# A minibinder against HypA, side chain by side chain

The starting design was a helical minibinder of 89 residues that laid its second and third helices against a largely helical surface of its target, the hydrogenase maturation factor HypA from Methanocaldococcus jannaschii. All structures and outcomes here were computed rather than measured, with each effect judged by comparing how predicted interfaces scored.

Target sequence: MHELSYANAMLEAILNSIKKEEEKGKKIKKVTEINLEVGELTFINVEQLKFAFEVIAEGTVCEGAKINVEFIKPKCKCLDCGYEGEPEILDEFEVYCPKCKSIRLKLSGGKEFNIKNATVEYED

Starting binder sequence: NPNEEPEGRFRIELAAELREYNQAELWRILDALSGIYFPLTREIRRRERRGRDASRLKAIAYFLEVIFKVVLKALYGEMQAAEAAAAQQ

Structure prediction before any mutation:
């Protein structure tokens, strides 16, 4: 469900980038790889994201592209015990200090949803 | 051969009626399909890693995948149409 919206945004961004690149004179034959950064705190289901993208990309230059995902871990500072490091993440509502189990955390990072780059083949 | 269909079964009749669903119903169907399809594919992979027969599950998964793709494409088409209409405002 959310993943279809993310997949649509991905495809739109890539196709717009391809359009701009093609204005330089070289035509792109296909996209072969797409490299994503996905933060753990987005709670995006990557399996469902890939499935949705593969379906909507049919008939575009992105059809059949391999999708690689790098998961980005958040960092936290516990406001109760001073722990600094990675939080314990059970789900969207259960993010807590691994040392004292407090939910009073200052979080940083982990909400990324970025296309790092894509690999293309040009037409001759 | 992963692209081969199971032996001759009725697999297209449900797809012919999906275009009559409104957007809210299609989103509900998509959610239900994802809740069945992805656990099913994980179970198929688990059985295959353990050398167990998964052929009946694969047939069910193939049927669900066809419907899932139709619903996804219908919703994607509605998203694109809505975006185009908004741009004309």
């Amino acid at each position: 469900m959310h993943e279809l919206s993310y997949a649509n945004a991905m495809l739109e961004a890539i196709l717009n980038s391809i359009k701009k690149e093609e204005e330089k004179g070289k035509k792109i034959k296909k996209v072969t790889e797409i490299n994503l950064e996905v933060g753990e705190l987005t709670f995006i289901n990557v399996e469902q994201l890939k499935f949705a993208f593969e379906v909507i990309a049919e008939g575009t230059v992105c059809e059949g592209a391999k999708i690689n995902v790098e998961f980005i871990k958040p960092k936290c500072k516990c406001l109760d015990c001073g722990y600094e490091g990675e939080p314990e993440i059970l789900d969207e509502f259960e993010v807590y200090c691994p040392k004292c189990k407090s939910i009073r955390l200052k979080l940083s990072g982990g909400k990324e949803f970025n296309i790092k780059n894509a690999t293309v083949e040009y037409e001759d | 051969n992963p692209n081969e269909e199971p032996e001759g079964r009725f697999r297209i009749e449900l797809a012919a009626e999906l275009r009559e669903y409104n957007q809210a119903e299609l989103w509900r169907i998509l959610d239900a399909l994802s809740g069945i399809y992805f656990p099913l594919t994980r179970e198929i992979r688990r059985r295959e890693r353990r050398g167990r027969d998964a052929s009946r599950l694969k047939a069910i998964a193939y049927f669900l995948e066809v419907i899932f793709k139709v619903v996804l494409k219908a919703l994607y088409g509605e998203m694109q149409a809505a975006e185009a209409a908004a741009a004309q405002q």

The middle of the interface was hydrophobic. The binder's Tyr37, Phe38, Phe68 and Leu72 gathered around target Phe51, while its Trp27, Leu72, Leu75 and Met79 covered target Leu4. Charges lined the edges, where binder Arg42 and Arg45 formed salt bridges with target Glu47, and binder Lys73 paired with target Glu58.

Each mutant was built on the running best and compared with it. All replacements were in the binder, and residues below are the binder's unless assigned to the target.

## The patches at target Asn8, Leu4 and Glu47

The first mutant was p.Asn1Gln + p.Tyr76His. Asn1 lay in a loop with no lasting hold on the target, while Tyr76, on helix 3, rested against target Asn8 and Ile56. The pair outperformed the start in silico and became the running best. Gln1 stayed free of the target, and His76 kept the tyrosine's packing while adding a hydrogen bond to target Asn8. That bond was a plausible source of the gain, but because the replacements came together, neither could be given the credit.

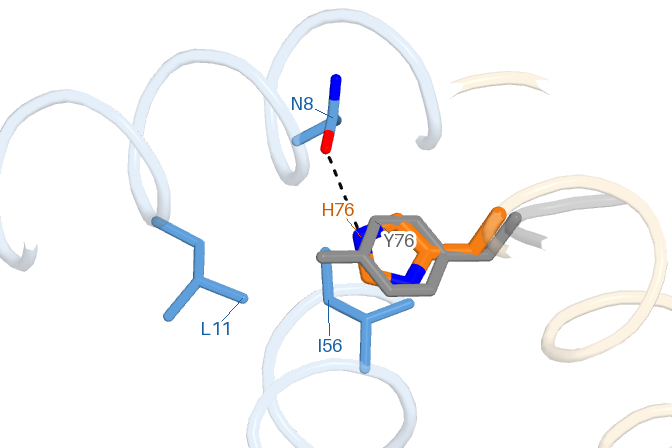
The p.Tyr76His replacement, with the old side chain in gray, the new one in orange, and target Asn8, Leu11 and Ile56 in blue. Only one of the repeated predictions is pictured each time, with dashes for its possible hydrogen bonds; some don't hold up in repeat predictions, and the text doesn't count them.

On helix 2, p.Trp27Phe shrank the aromatic group that lay against target Leu4. The modelled interaction was essentially unchanged, so tryptophan stayed. Phe27 only grazed target Met1 and Ser5, suggesting that the contact with target Leu4 was dispensable while other side chains covered it.

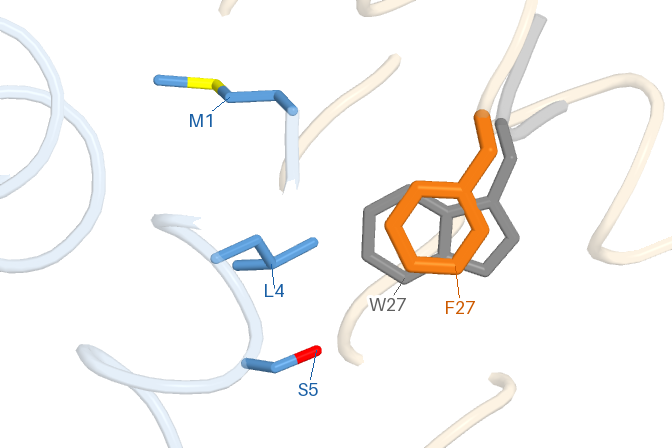
Position 27 in p.Trp27Phe, beside target Met1, Leu4 and Ser5.

Farther along that helix, p.Thr41Tyr put a large ring in place of a threonine that just brushed target Glu47. This mutant was inferior by the score and was dropped. Tyr41 did pack against target Glu47, so closer contact brought no reward. The ring may have been an awkward neighbour for the salt bridges there, although they persisted.

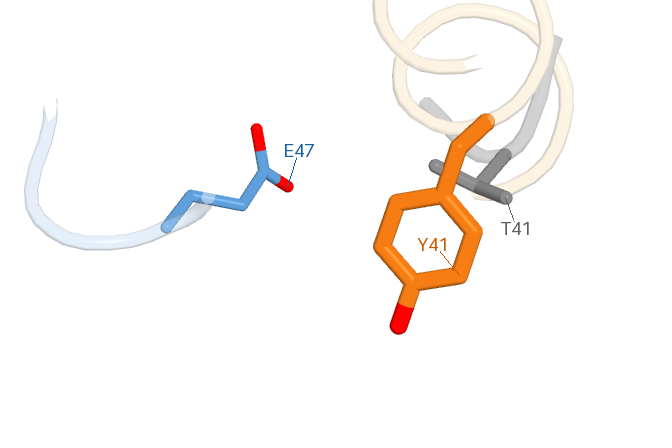
The p.Thr41Tyr replacement next to target Glu47.

With p.Trp27Lys, the ring on target Leu4 gave way to a flexible, positively charged chain. The mutant performed about as well in silico as the running best, which was retained. Lys27 scarcely reached target Met1. Elsewhere, His76 picked up contact with target Leu4, and Met79 lost its packing on target Asn8. Position 27 apparently did not need to be aromatic at all.

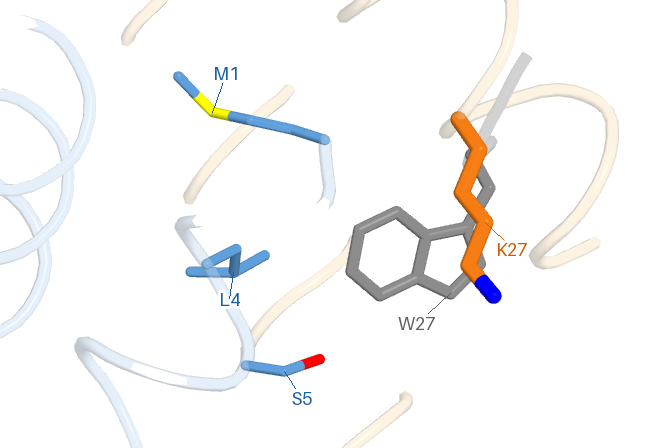
A view of p.Trp27Lys with target Met1, Leu4 and Ser5.

The mutant p.Leu75Ser + p.Glu83Gln altered helix 3. Leu75 had leaned on target Leu4, and Glu83 had hydrogen-bonded to target Asn8 while sitting near the like charge of target Glu12. By the score the result was a draw, and neither replacement was kept. Both new side chains made only glancing contact with those partners. Trp27 shifted from target Leu4 to target Met1 and His2, and Phe38 came away from target Met1. Relief of charge repulsion might have offset the lost contacts, or each change might simply have mattered little.

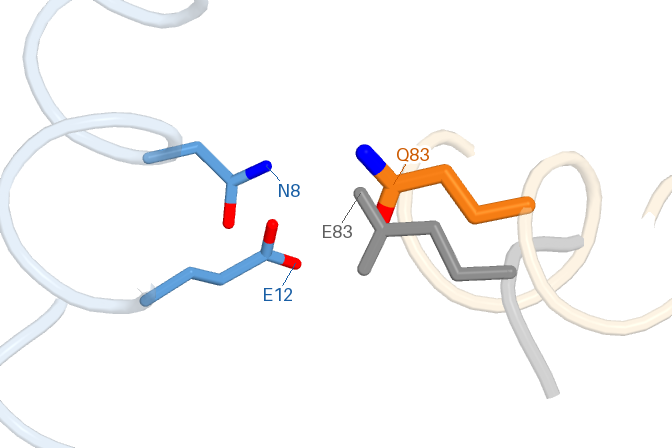
The p.Glu83Gln replacement near target Asn8 and Glu12.

## The hydrophobic centre around target Phe51

The replacement p.Leu72Ile reshaped a central side chain that touched target Leu4, Phe51, Ala52 and Val55. The modelled interaction got slightly stronger, and Ile72 was carried forward. It packed against target Phe51 and Val55 but no longer against target Leu4 or Ala52. Isoleucine is similarly hydrophobic but branches closer to the backbone, which may have fitted the space more comfortably. The contacts alone did not explain the gain.

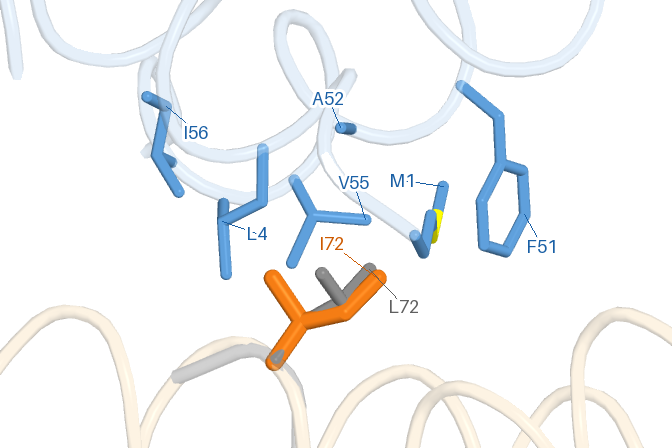
Position 72 in p.Leu72Ile, among target Met1, Leu4, Phe51, Ala52, Val55 and Ile56.

One helical turn away, p.Phe68Leu exchanged a ring that lay against target Met1 and Phe51 for a smaller aliphatic group. This mutant was slightly superior by the score and became the running best. Leu68 held on to target Phe51, and Ile72 now reached target Leu4. A less bulky residue at 68 perhaps let the neighbouring side chains settle more closely onto the target.

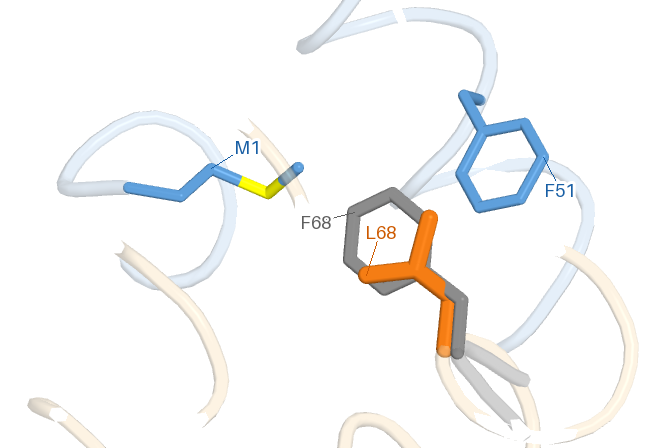
The p.Phe68Leu replacement with target Met1 and Phe51.

## The rim and the outer surfaces

In p.Trp27Arg + p.Glu65Lys, positive charges replaced the tryptophan on target Leu4 and a helix 3 glutamate that flanked target Phe51. Performance in silico hardly moved, and the pair was set aside. Arg27 skimmed target Ser5, while Lys65 still lay along target Phe51. Thr41 gained a hydrogen bond to target Glu47 and Lys69 a salt bridge to target Glu58, but Leu30 and Ile72 both slipped off target Leu4. The polar gains and hydrophobic losses may have cancelled.

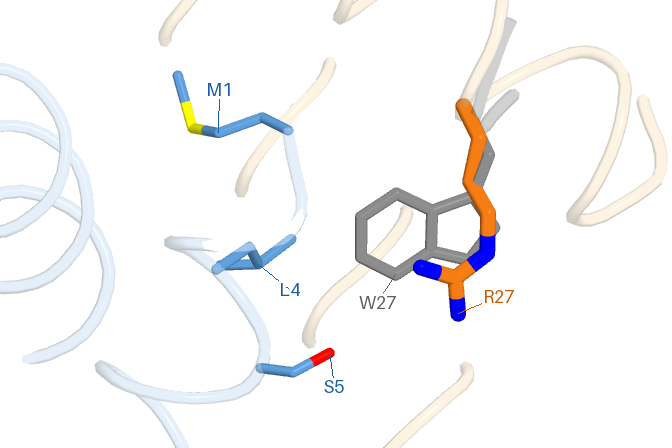
A view of p.Trp27Arg with target Met1, Leu4 and Ser5.

On helix 1, p.Gly8Ala added a methyl group at a position with no stable target contact. The mutant was level by the score and was not adopted. Ala8 did not engage the target either. Alanine generally favors a helix more than glycine does, but no such benefit showed at this interface.

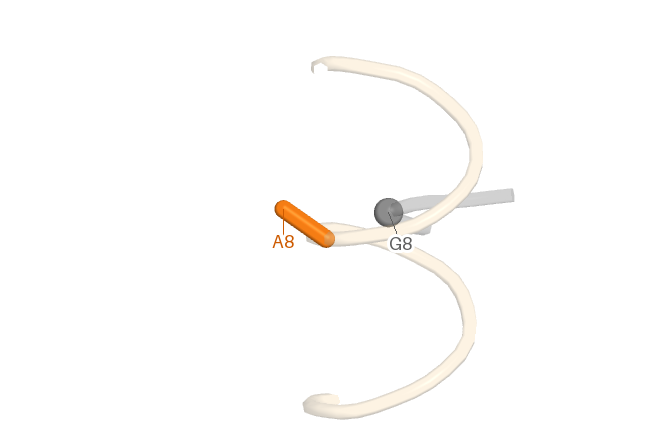
The p.Gly8Ala replacement, with no target residue near enough to draw.

Also on helix 1, p.Glu20Lys reversed the charge of a residue that had no regular partner on the target. The modelled interaction stayed much the same, and Glu20 remained. Lys20 found no partner either, which probably explained the indifference, although Ile72 gained contact with target Met1 and Leu30 lost it with target Leu4.

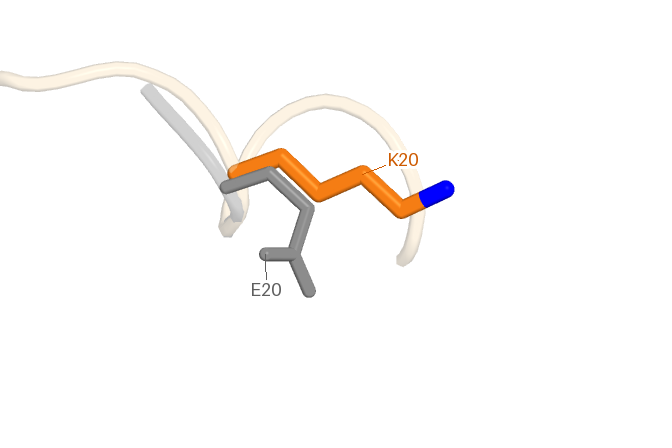
Position 20 in p.Glu20Lys, with no target residue in drawing range.

Back on helix 2, p.Arg42Gln replaced an arginine that formed a salt bridge with target Glu47. The mutant roughly matched the running best in silico and did not displace it. Gln42 hydrogen-bonded to the same glutamate. A neutral donor seemed sufficient here, at least with Arg45 still supplying a positive charge.

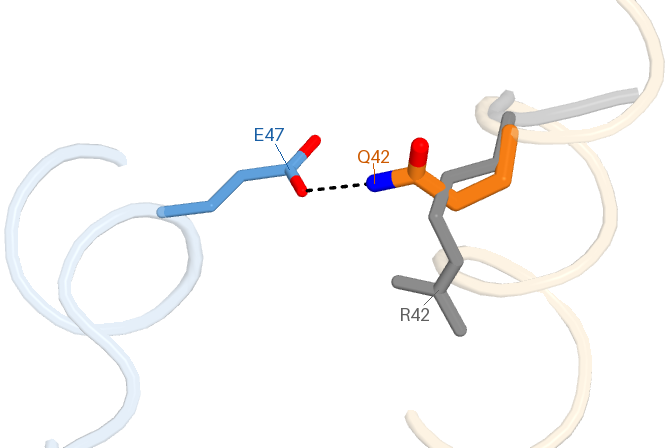
The p.Arg42Gln replacement beside target Glu47.

Near the end of helix 3, p.Ala85Glu placed an acid where alanine had made no sustained contact with HypA. The score did not separate the two designs, so alanine stayed. Glu85 likewise remained outside the interface, where its charge presumably had little to act on.

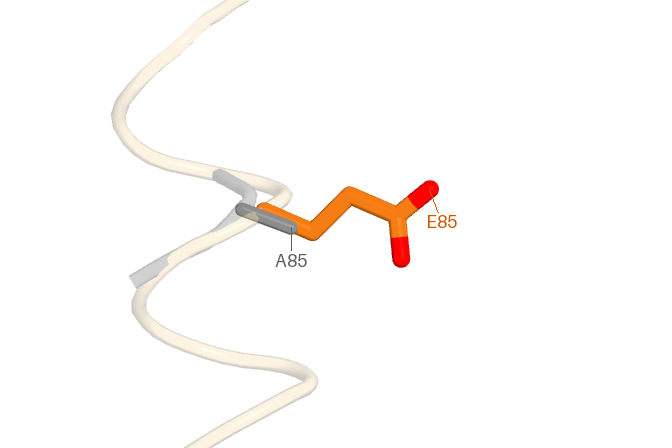
A view of p.Ala85Glu, with no target residue close enough to show.

## The polar edges at target Glu47 and Asn8

The mutant p.Thr41Tyr + p.His76Phe changed both the threonine at the fringe of target Glu47 and the histidine that hydrogen-bonded to target Asn8 and packed against it and target Ile56. It underperformed in silico and was discarded. Tyr41 made only faint contact with target Glu47, and Arg45 lost its salt bridge to that residue, although Arg42 gained packing there. Phe76 lay against target Asn8, Leu11 and Ile56 without the histidine's hydrogen bond, while Gln80 formed one to target Asn8. Tyr41 was a reasonable suspect, having been unfavorable alone, but the phenylalanine's share could not be separated out.

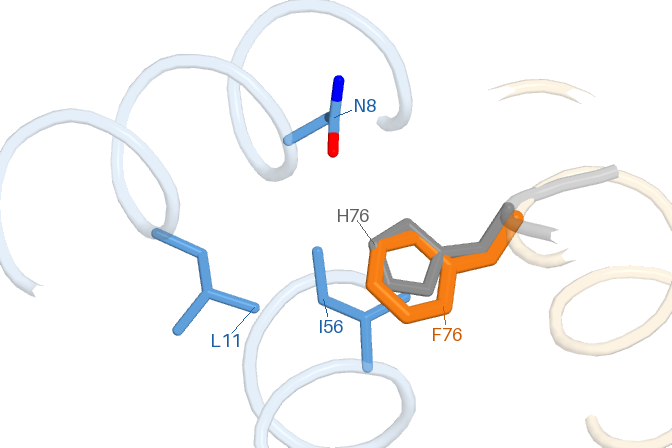
The p.His76Phe replacement with target Asn8, Leu11 and Ile56.

With p.Thr41Val, the same threonine, lightly touching target Glu47, traded its hydroxyl for a methyl group. The modelled interaction was neither clearly stronger nor weaker, and threonine was retained. Val41 touched that glutamate just as lightly, and Leu30 lost its packing on target Leu4. A small branched side chain appeared to serve here with or without a hydroxyl.

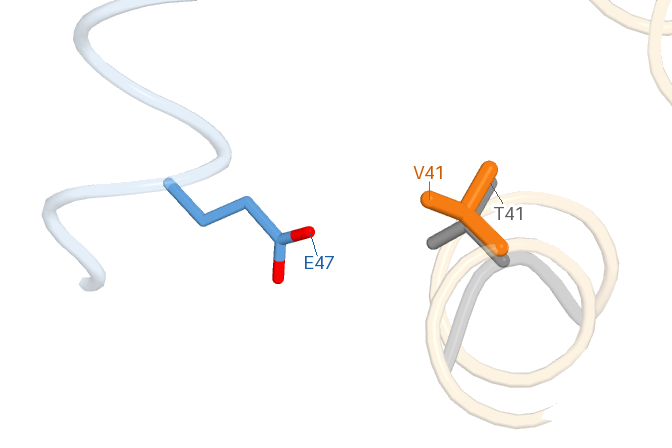
Position 41 in p.Thr41Val, next to target Glu47.

The replacement p.His76Tyr restored the starting residue where histidine packed against target Asn8 and Ile56 and hydrogen-bonded to the former. The mutant was comparable by the score, so His76 stayed. Tyr76 kept the packing without the hydrogen bond, while Leu30 left target Leu4 and Arg45 lost its bridge to target Glu47. This cautioned against crediting the first mutant's gain to histidine, since in this later background its hydrogen bond appeared optional.

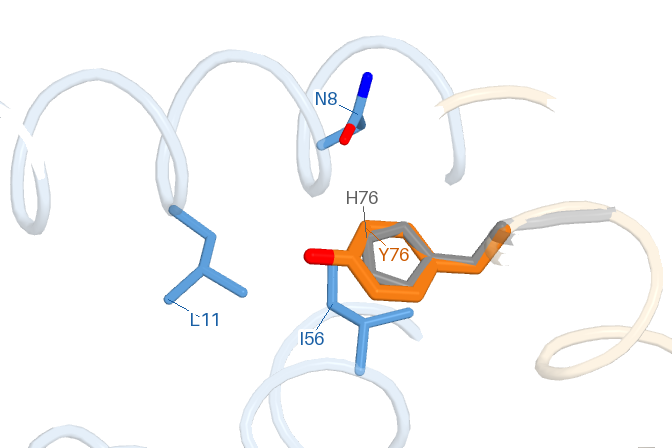
A view of p.His76Tyr with target Asn8, Leu11 and Ile56.

## The surface from target Leu4 to Phe51

In p.Leu68Met + p.Met79Asn, the residues replaced were the leucine on target Phe51 and the methionine that spanned target Leu4 and Asn8. The modelled interaction got far weaker, and the running best stood. Met68 still met target Phe51, but Asn79 packed only against target Asn8, which in turn lost its packing with His76 and its hydrogen bond with Glu83. New contacts from Thr41, Lys69 and Glu83, to target Glu47, Glu58 and Glu12 respectively, did not compensate. A short amide was probably a poor substitute for methionine's long hydrophobic reach toward target Leu4, though neither replacement was tested alone.

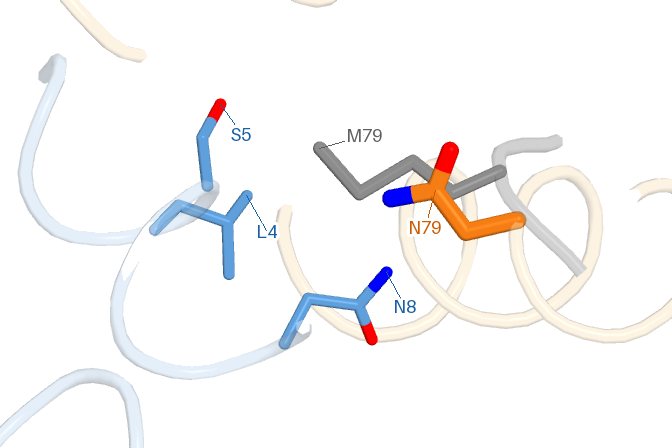
The p.Met79Asn replacement beside target Leu4, Ser5 and Asn8.

On helix 2, p.Phe38Ser put a small polar residue in place of a ring nestled among target Met1, Glu47, Gln48 and Phe51. The mutant was far inferior by the score and was rejected. Ser38 hydrogen-bonded to target Gln48 but reproduced none of the ring's packing. Tyr37 also lost target Phe51, Leu30 lost target Met1, and Asp31 gave up its hydrogen bond to that methionine's backbone, while Trp27 and Asp31 engaged target His2. The phenylalanine seemed both to fill a hydrophobic space and to hold its helix in position.

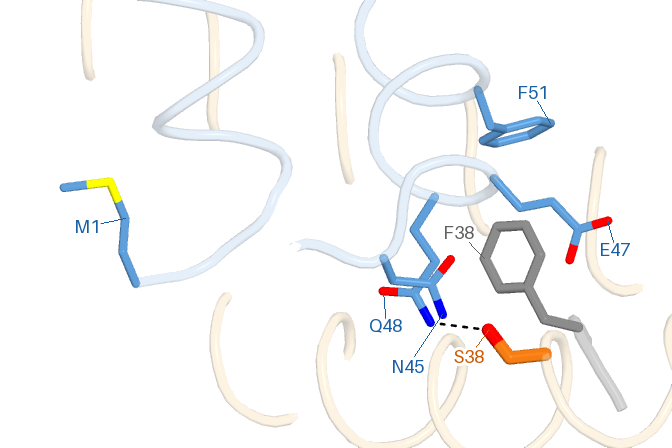
Position 38 in p.Phe38Ser, among target Met1, Asn45, Glu47, Gln48 and Phe51.

The mutant p.Thr41Tyr + p.Leu75Gln changed the threonine that brushed target Glu47 and the leucine that covered target Leu4. It ran about even with the running best in silico and was not taken forward. Tyr41 packed against target Glu47, which lost its bridge to Arg45. Gln75 maintained contact with target Leu4, and Ile72 reached target Met1. Tyrosine at 41 therefore did not always come with a penalty, though the contacts did not reveal why this combination was tolerated.

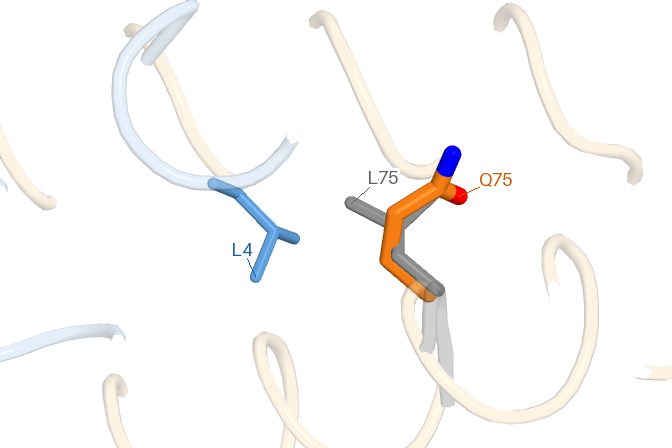
The p.Leu75Gln replacement next to target Leu4.

With p.Phe38His, a smaller and more polar ring replaced the one that sat against target Met1, Glu47, Gln48 and Phe51. The mutant underperformed in silico, and Phe38 was kept. His38 preserved those contacts except the one with target Met1. Leu30 and Asp31 also left that methionine and, along with Trp27, engaged target His2, while Ile72 lost target Leu4. The penalty was milder than with serine, suggesting that a ring did part of the job and that phenylalanine's size and hydrophobicity did the rest.

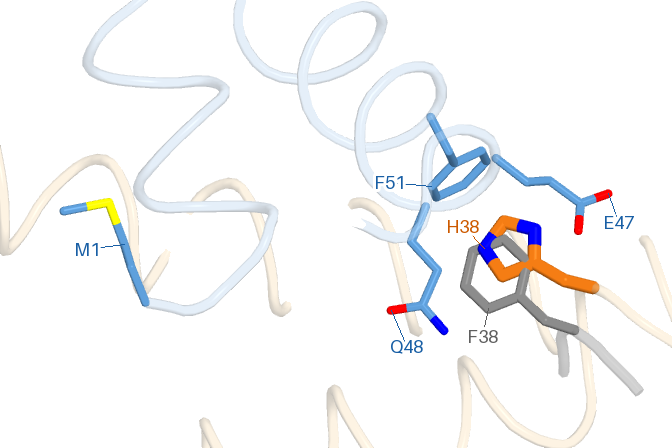
A view of p.Phe38His with target Met1, Glu47, Gln48 and Phe51.

## The interface as a whole

The best design overall carried p.Asn1Gln + p.Phe68Leu + p.Leu72Ile + p.Tyr76His. It was far superior to the start by the score, and its interface was predicted with confidence.

Final binder sequence: QPNEEPEGRFRIELAAELREYNQAELWRILDALSGIYFPLTREIRRRERRGRDASRLKAIAYFLEVILKVVIKALHGEMQAAEAAAAQQ

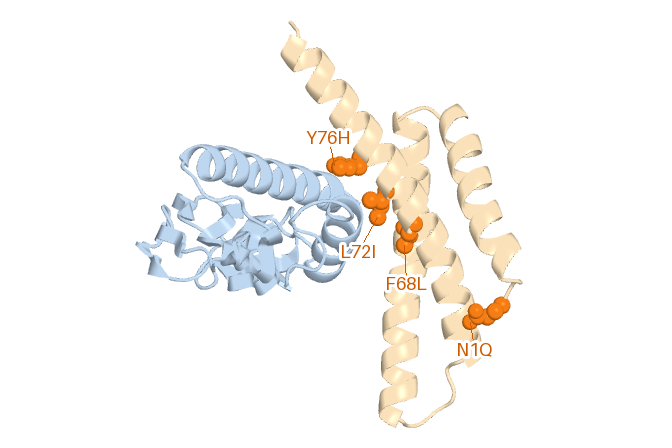
The whole final complex, with the target in pale blue, the binder in pale orange and the side chains that differ from the start as orange spheres.

Against HypA, the predictions favored well-fitted hydrophobic cover over target Met1, Leu4, Phe51 and Val55. The clearest preference was for a large nonpolar ring at binder position 38. Branched aliphatic residues suited the centre, with leucine at 68 and isoleucine at 72 each giving a slight advantage. A long hydrophobic side chain at 79 probably mattered as well, though that evidence came from a double mutant.

Around this core, the favored design offered polar partners: His76 and Glu83 for target Asn8, Arg42 and Arg45 for target Glu47, and Lys73 for target Glu58. Much of the rim was forgiving. Position 76 accepted tyrosine, 42 accepted glutamine and 27 took rings or positive charges, while 75 tolerated polar residues in double mutants. Single replacements outside the interface made no clear difference.

The predictions argued against small or polar residues at 38, against pairing a short polar residue at 79 with methionine at 68, and, less consistently, against tyrosine at 41, where threonine or valine sufficed. In these models, an added hydrogen bond did not make up for lost packing in the core.